# A nanobody against a glycosyltransferase family 2 protein

An arginine projects from a helix beside an otherwise greasy strand, and it was the landmark of the site this nanobody occupied. The target was a glycosyltransferase family 2 protein from Microbacteriaceae, possibly a single domain of it. All structures and changes in binding were predictions, not measurements.

Target: MSDPLLSVVIPVHDAAPWIGELLDSVLDQDVEAMEVLVVDDRSSDETAGIIASFRARDPRVQHLRSDAPGGAAARNTGATAARG

Starting nanobody: QVQLQESGGGLVQAGGSLRLSCAASERISSLGNVGWFRQGPGKEREFAAAISLKAGIIYYADSVKGRFTISRDNDKNTVYLQMNSLKPDDTAVYYCAALKGTDPFALIQRNPDLYWGQGTQVTVSS

Backbone model:
């Protein structure tokens, strides 16, 4: 039982106003075998700090950084990083 | 009623790639949730990938993650499934499905009110 059942990819940019509530909602789903990949498109606000606090409390949360600007690049980064 | 039309299926060698398209009769920004399911020979239909179009959240089943990428093009009113590193076990009829609403998990956790496309065959030869 080593494989996650579901990979959830969340692209973000300057998401401090909403990322905490979204992560709470996602992690509260009845899906324990889940990985959550938050793909950060170079946020400049408190986004990274909020993600770090979730990572400290829930090992299913990962923080990935997009190498290119834009939401499409962030989605591509997350899709590549998702593991079977 | 939402009408969905899949395209892009075909025959491909193992290790190859295909891109499936799902064109919608309504603006995809108004659909809420769009995803791909598949049914292999002698198997039950299973979830593959989905996107919550309003929330921007993307979901992948374990069997396809790392190999498949779901995306959208609002201008073309289309959701895509890019399938890479295909294996014979990926052989299936692939169905596009949609569910209106704002719940980002509704498509992957509930089935009874989905709008379905006609399906497109993908065959991966060894």
């Amino acid at each position: 039982m080593s494989d996650p059942l579901l990979s959830v990819v969340i692209p973000v940019h300057d998401a401090a106003p909403w990322i905490g509530e979204l992560l709470d909602s996602v992690l509260d789903q009845d899906v324990e075998a889940m990985e959550v990949l938050v793909v950060d498109d170079r946020s400049s606000d408190e986004t990274a700090g909020i993600i770090a606090s979730f990572r400290a409390r829930d090992p299913r949360v990962q923080h990935l950084r997009s190498d290119a600007p834009g939401g499409a690049a962030a989605r591509n980064t997350g899709a590549t990083a998702a593991r079977g | 009623q939402v009408q969905l039309q899949e395209s892009g299926g075909g025959l491909v060698q193992a290790g190859g790639s295909l891109r499936l398209s799902c064109a919608a009769s309504e603006r995809i920004s108004s659909l809420g949730n769009v995803g791909w399911f598949r049914q292999g020979p002698g198997k039950e239909r299973e979830f593959a990938a989905a996107i919550s179009l309003k929330a921007g959240i993307i979901y992948y089943a374990d069997s396809v993650k790392g190999r498949f990428t779901i995306s959208r093009d609002n201008d073309k009113n289309t959701v895509y499934l890019q399938m890479n590193s295909l294996k014979p076990d990926d052989t299936a009829v692939y169905y596009c499905a949609a569910l209106k609403g704002t719940d980002p998990f509704a498509l992957i956790q509930r089935n009874p009110d989905l709008y379905w496309g006609q399906g497109t065959q993908v065959t991966v030869s060894s």

Numbering is sequential along each chain, without an antibody scheme. The binder's CDR2 and adjoining framework ran alongside the target strand, with residues Ile58, Tyr60 and Asp62 making backbone hydrogen bonds to target Val9, Ser7 and Leu5, respectively. The landmark, Arg75, lay against binder Ile58, while CDR3 reached target Leu6, Val26 and Gln29. A script chose the binder edits, and each variant was compared with the template, the best design so far.

## I58V, I108V and Q109L

With I58V, I108V and Q109L, the modelled interface deteriorated sharply. No reliable pose emerged. The valines shortened side chains that had rested on target Arg75 and Leu6, and leucine could not reproduce binder Gln109's hydrogen bond to target Gln29. Any of these losses could have mattered.

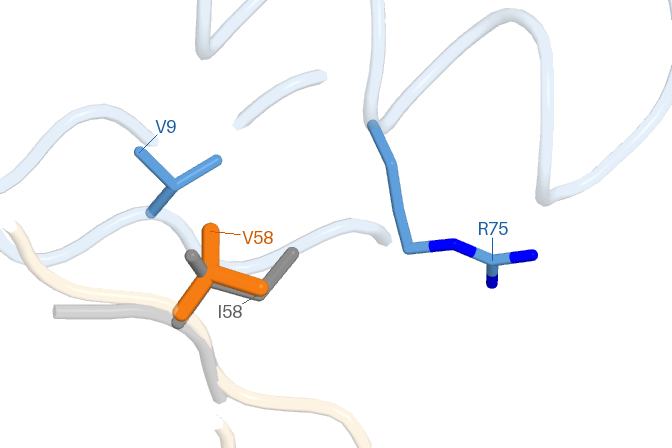
I58V overlaid on the earlier pose near target Val9 and Arg75, with the old side chain gray, the new one orange and target residues blue. The close-ups each come from a single predicted structure, whose polar contacts are dashed; the description keeps to bonds found in a majority of the models.

## I57V and Y59D

The CDR2 pair I57V and Y59D was far inferior by the score, and its placement was uncertain. Binder Ile57 had contacted target Ile10 and Leu22, and Tyr59 had covered target Leu6 and Val8. Trimming one and putting a charge in place of the other probably suited this nonpolar surface poorly.

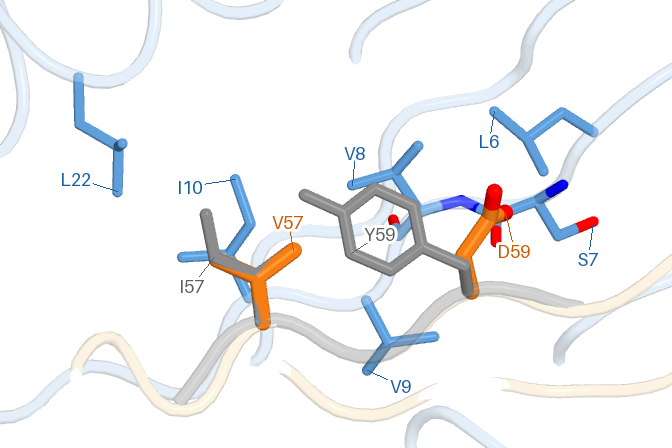
Y59D and I57V overlaid on the earlier pose near target Leu6, Val8, Ile10 and Leu22.

## I58M, F105R and Q109T

Combining I58M, F105R and Q109T left the modelled interface about level, so the template stayed. Binder Met58 kept the backbone bond and Arg75 contact while adding packing against target Val9 and Pro11. In CDR3, Arg105 touched target Gln29 but lost phenylalanine's contact with Val26, and Thr109 made no lasting contact. Gains and losses may have cancelled.

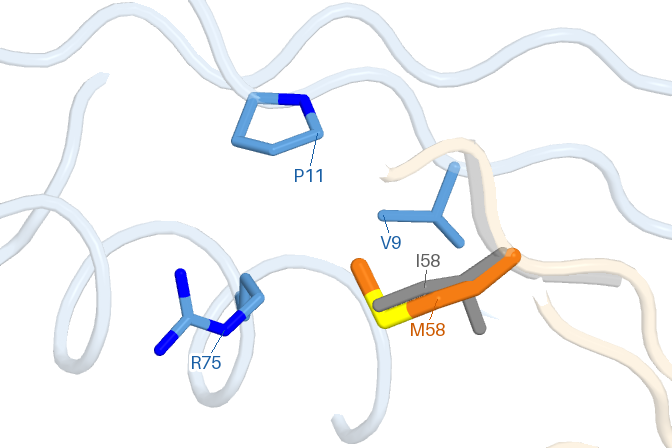
I58M beside target Val9, Pro11 and Arg75.

## I57T and F105D

I57T with F105D proved far inferior by the score. The model could not settle on a pose. Both edits put polar groups where the binder had met hydrocarbon, at target Ile10 and Leu22 in one case and Val26 in the other, and burying such groups without partners is usually costly.

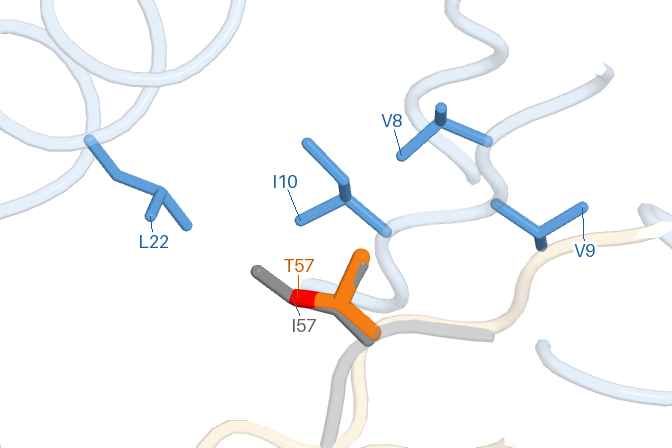
I57T overlaid on the earlier pose near target Val8, Val9, Ile10 and Leu22.

## G56L and L107M

G56L and L107M improved the modelled interface, and both entered the template. Their own contacts did not explain why: binder Leu56 only grazed target Val9 and Pro11, as glycine had, and position 107 still had no consistent partner. Elsewhere, binder Lys65 gained contact with target Ser7 and Phe105 with Val8, suggesting a small adjustment in fit.

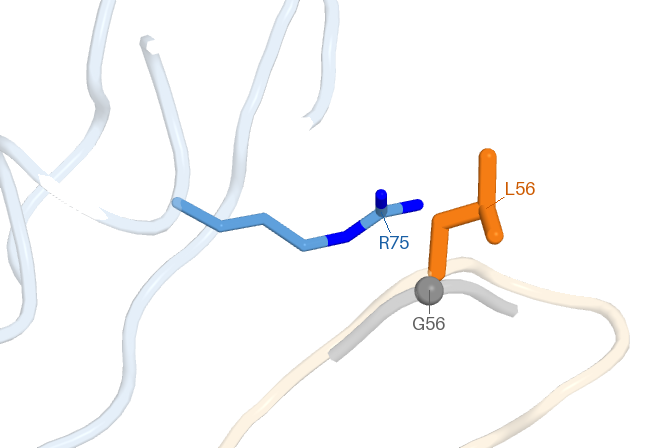
G56L near target Arg75.

## L56I and I108V

After L56I and I108V, the modelled interface deteriorated severely, leaving no trustworthy pose. Isoleucine brought branching close to the CDR2 backbone, while valine shortened the CDR3 side chain that met target Leu6. I108V had now appeared in two large setbacks, though never alone.

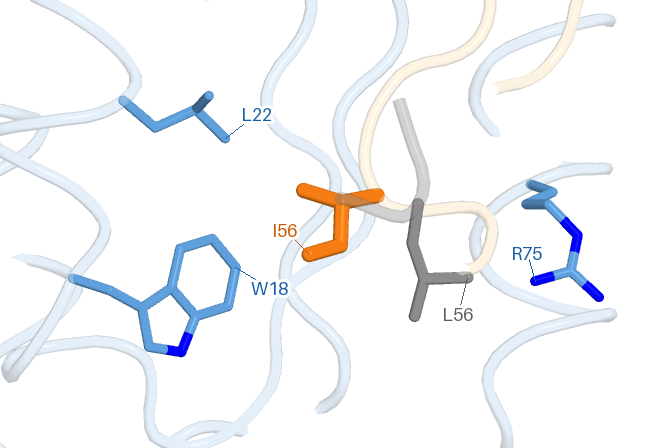
L56I with target Trp18, Leu22 and Arg75.

## I58T and F105R

The variant carrying I58T and F105R was far inferior by the score and could not be placed reliably. Binder Phe105 had been touching target Val8, Val26 and Gln29. Arginine there had been tolerated alongside Met58 in an earlier background, so the short, polar Thr58 may have failed to compensate near target Arg75.

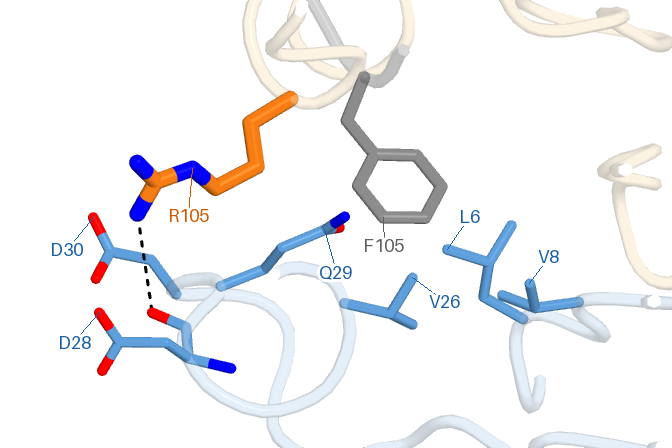
F105R with target Leu6, Val8, Val26, Gln29 and Asp30.

## L56F and F105V

L56F and F105V caused a large deterioration of the modelled interface. With no dependable pose, the reason stayed uncertain. The edits added bulk at a marginal CDR2 contact and removed the CDR3 ring spanning target Val8, Val26 and Gln29, a distance valine would struggle to cover.

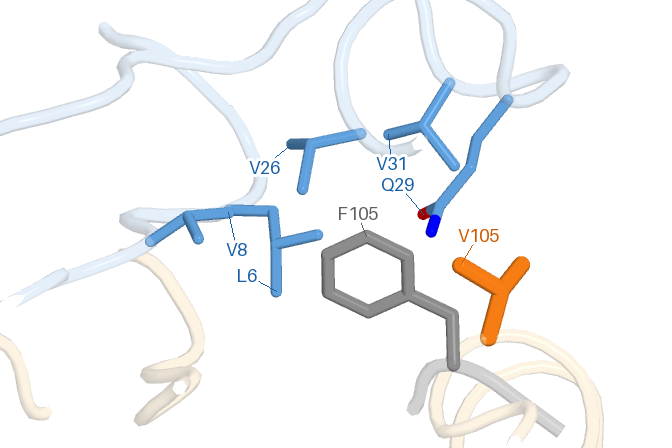
F105V with target Leu6, Val8, Val26, Gln29 and Val31.

## I58L and Y59R

I58L with Y59R was inferior by the score. The pose shifted: the backbone bond to target Val9 passed from binder position 58 to 57, and that to Ser7 from 60 to 59, as though the strand had slipped by one residue. Binder Leu58 now met target Val8, and Arg59 bonded to the backbone of target Ala79 and Ala82. These contacts apparently did not repay the loss of both binder tyrosines' packing.

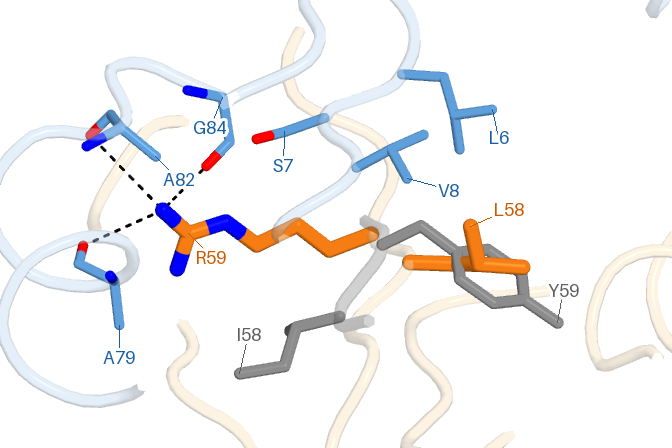
Y59R and I58L near target Ser7, Val8, Ala79 and Ala82, with the old binder overlaid on the new pose.

## I58M and K100R

The modelled interface improved with I58M and K100R, which were carried forward. Binder Met58 again added packing on target Val9 and Pro11 while keeping the backbone bond and Arg75 contact. Binder Phe105 gained target Met34, and Lys65 lost Ala82. Position 100 in CDR3 had no stable contact before or after, making methionine's flexible reach the likelier, though unisolated, cause.

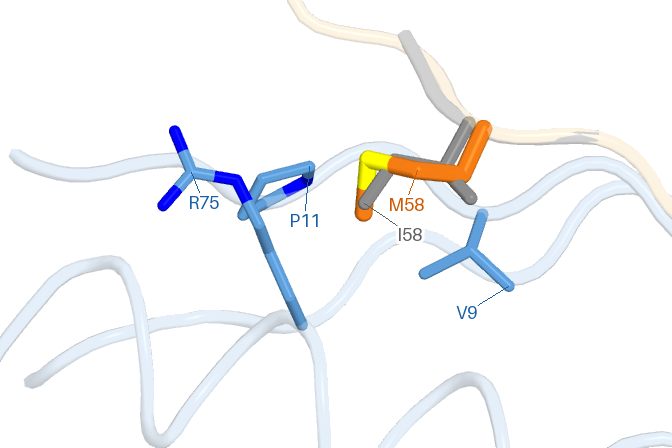
I58M with target Val9, Pro11 and Arg75.

## G101S, D103N and P104I

The CDR3 edits G101S, D103N and P104I were together superior by the score, and all joined the template. Where proline had only brushed target Ser25 and Gln29, binder Ile104 settled against Ser25 and Val26 on the helix. Binder Ser101 and Asn103 made no persistent contact, and Ile57 lost target Leu22. The added helix packing offered a plausible explanation.

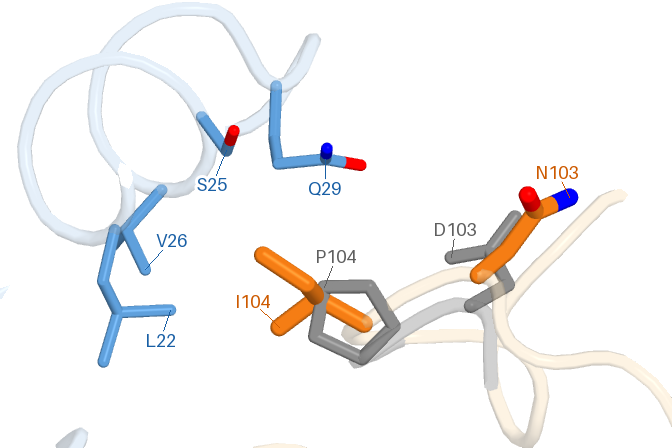
P104I and D103N near target Leu22, Ser25, Val26 and Gln29.

## A55Y and F105Q

A55Y and F105Q made the modelled interface deteriorate. Binder Tyr55 reached target Leu22, which alanine had hardly met. However, Gln105 left the phenylalanine's seat among target Leu6, Val8, Val26, Gln29 and Met34 for the loop at Asp30 and Val31, bonding to the Asp30 backbone. Binder Ile104 also left the helix, and these losses probably outweighed the gains.

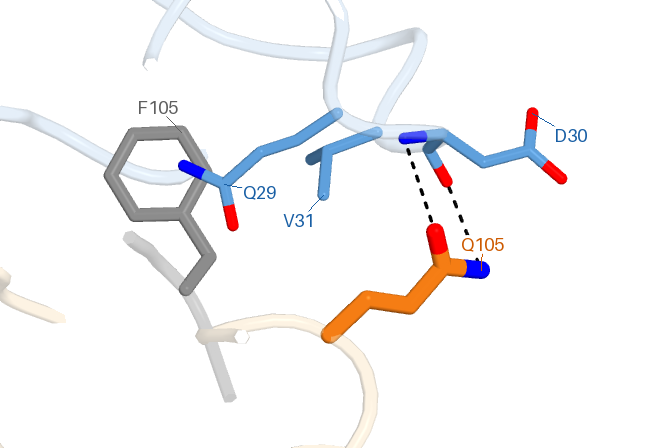
F105Q near target Gln29, Asp30 and Val31, with the old binder overlaid on the new pose.

## I57A, F105L and I108D

By the score, I57A, F105L and I108D gave a far inferior variant. It had no convincing pose. The edits reduced the side chains facing target Ile10 and the patch around Val26, and introduced a carboxylate where the binder had touched target Leu6, probably weakening several nonpolar contacts at once.

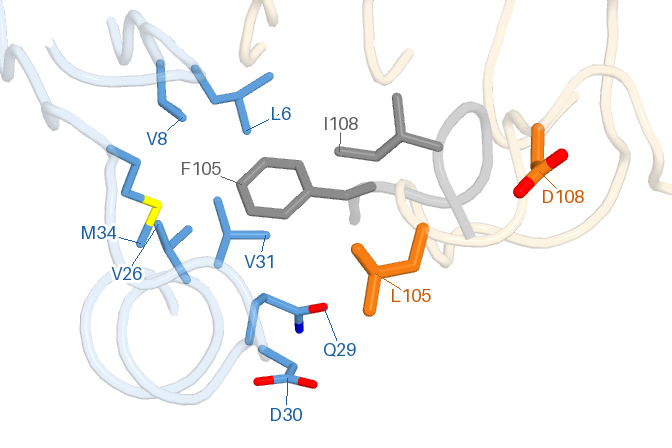
F105L and I108D overlaid on the earlier pose near target Leu6, Val8, Val26 and Met34.

## A55V and I104P

With A55V and I104P, the modelled interface deteriorated greatly. Binder Val55 remained as marginal to target Leu22 as alanine had been. Restoring proline erased the packing on target Ser25 and Val26, and binder Phe105 lost Met34. This strengthened the case for Ile104, although the accompanying edit prevented a clean test.

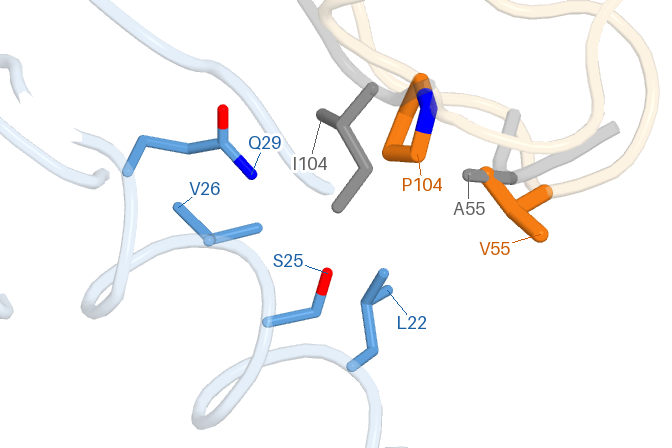
I104P and A55V near target Leu22, Ser25, Val26 and Gln29.

## N33L, F105L and M107F

N33L, F105L and M107F were roughly equivalent to the template by the score and were not kept. Binder positions 33 (CDR1) and 107 still lacked lasting contacts. Leu105 moved to target Asp30 and Val31, and binder Ile104 left the helix. New contacts from binder Phe47, Leu56 and Ile57 to target Leu6, Pro11 and Leu22, respectively, may have compensated.

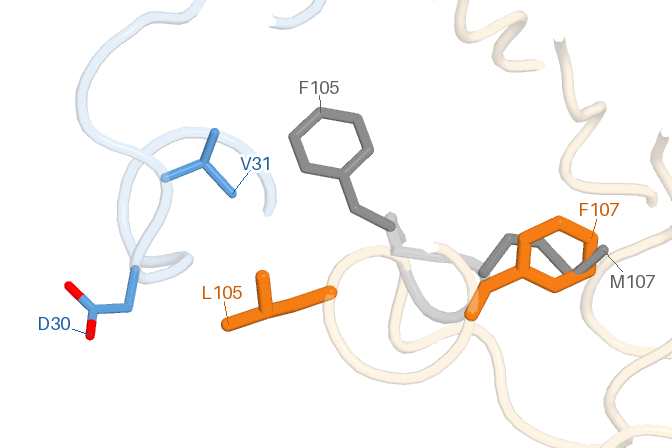
F105L and M107F with target Asp30 and Val31, the old binder overlaid on the new pose.

## A55N, I104T and F105L

The combination of A55N, I104T and F105L was inferior by the score. Binder Asn55 scarcely reached target Leu22, Thr104 lost the helix contacts, and Leu105 met only target Gln29 and Val31. A salt bridge from binder Lys65 to target Glu35 and renewed contact between binder Ile57 and target Leu22 apparently could not offset the thinner CDR3 packing.

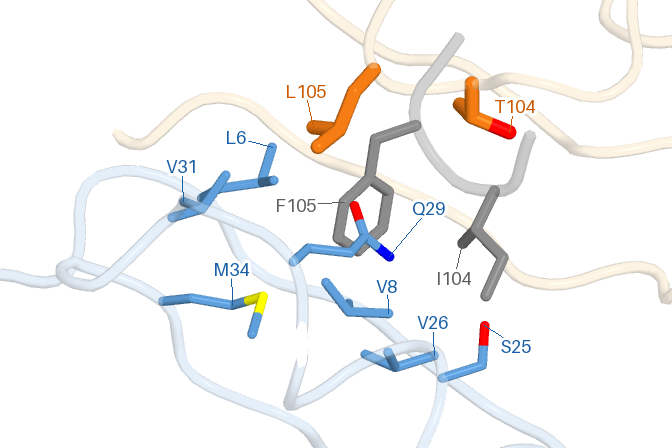
F105L and I104T near target Ser25, Val26, Gln29 and Val31.

## L56F and I104F

Introducing L56F and I104F led the modelled interface to deteriorate. Binder Phe56 made fuller contact with target Pro11, while Phe104 kept target Val26 but exchanged Ser25 for Gln29. Binder Thr69 lost target Ala79, though other contacts formed, including the salt bridge to Glu35. The contacts gave no clear reason for the decline.

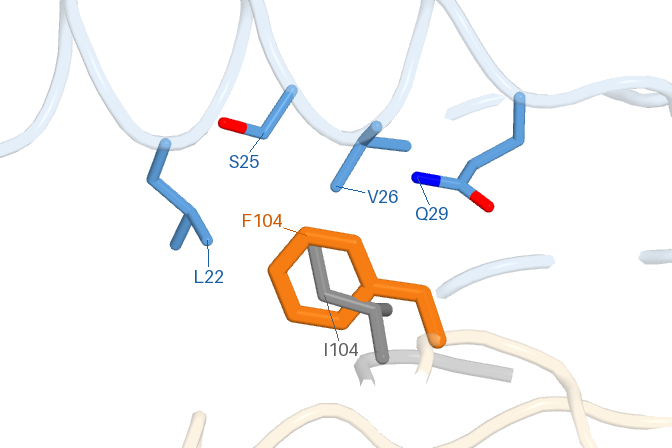
I104F beside target Leu22, Ser25, Val26 and Gln29.

## I57L, I104V and F105G

I57L, I104V and F105G were far inferior by the score. Binder Leu57 kept target Ile10 and added Val8, but Val104 left Ser25 and Val26, and glycine removed the ring at 105 altogether. Both CDR3 positions made backbone hydrogen bonds to target Gln29, seemingly a poor exchange for the buried nonpolar surface.

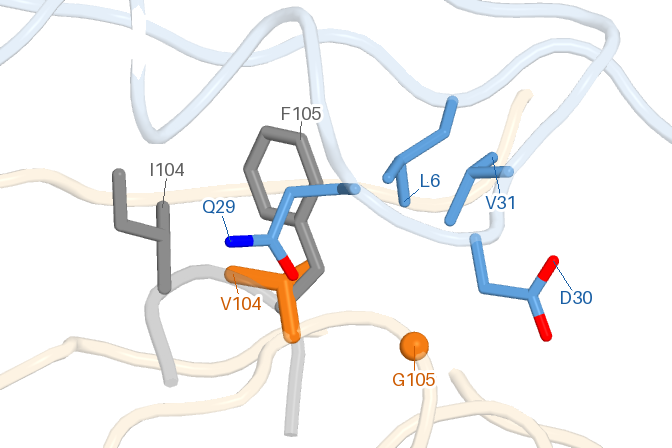
F105G and I104V near target Leu6, Gln29, Asp30 and Val31, with the old binder overlaid on the new pose.

## I57F and M58I

The modelled interface deteriorated steeply with I57F and M58I, and no credible pose remained. Reverting binder Met58 removed the side chain that had reached target Pro11. Because isoleucine had supported a pose in earlier templates, crowding by Phe57 near target Ile10 was a reasonable suspicion.

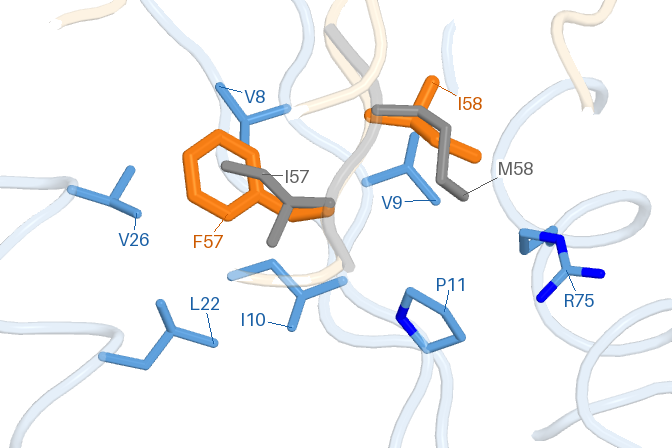
M58I and I57F overlaid on the earlier pose near target Val9, Ile10, Pro11 and Arg75.

## The final design

The best design carried G56L, I58M, K100R, G101S, D103N, P104I and L107M. It was far superior to the start by the score, with moderate confidence in its predicted interface.

Final nanobody: QVQLQESGGGLVQAGGSLRLSCAASERISSLGNVGWFRQGPGKEREFAAAISLKALIMYYADSVKGRFTISRDNDKNTVYLQMNSLKPDDTAVYYCAALRSTNIFAMIQRNPDLYWGQGTQVTVSS

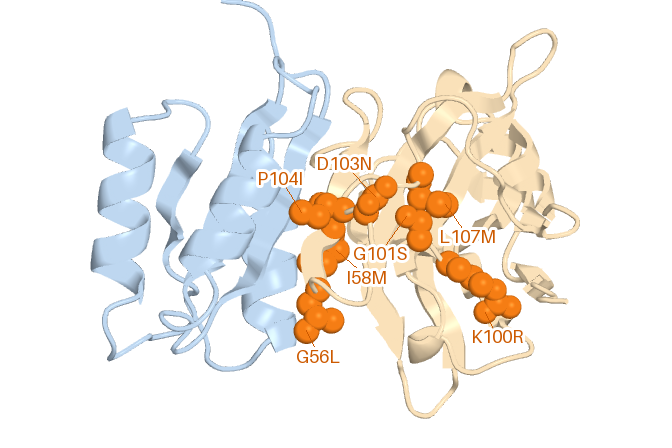
The final complex, with the target pale blue, the binder pale orange and side chains that differ from the start as orange spheres.

## What this target wants

The predictions favored a binder strand paired through its backbone with target Leu5, Ser7 and Val9, with nonpolar packing on both sides. On the binder, that meant Ile57 against target Ile10, a long, flexible Met58 across Val9, Pro11 and Arg75, Tyr59 over Leu6 and Val8, and Tyr60 against Val9 and Ala79. Every variant replacing Ile57 fared far worse, though each had other edits too.

In CDR3, the predictions favored Ile104 against target Ser25 and Val26, Phe105 across the patch formed by Leu6, Val8, Val26 and Met34, and Ile108 on Leu6. Leucine or arginine at 105 was tolerated only in particular combinations. Since edits always came in groups, these preferences remained inferences. The changes to avoid were shortening these side chains, putting acidic groups against the nonpolar surface, disturbing the strand register, and trading broad packing for peripheral hydrogen bonds.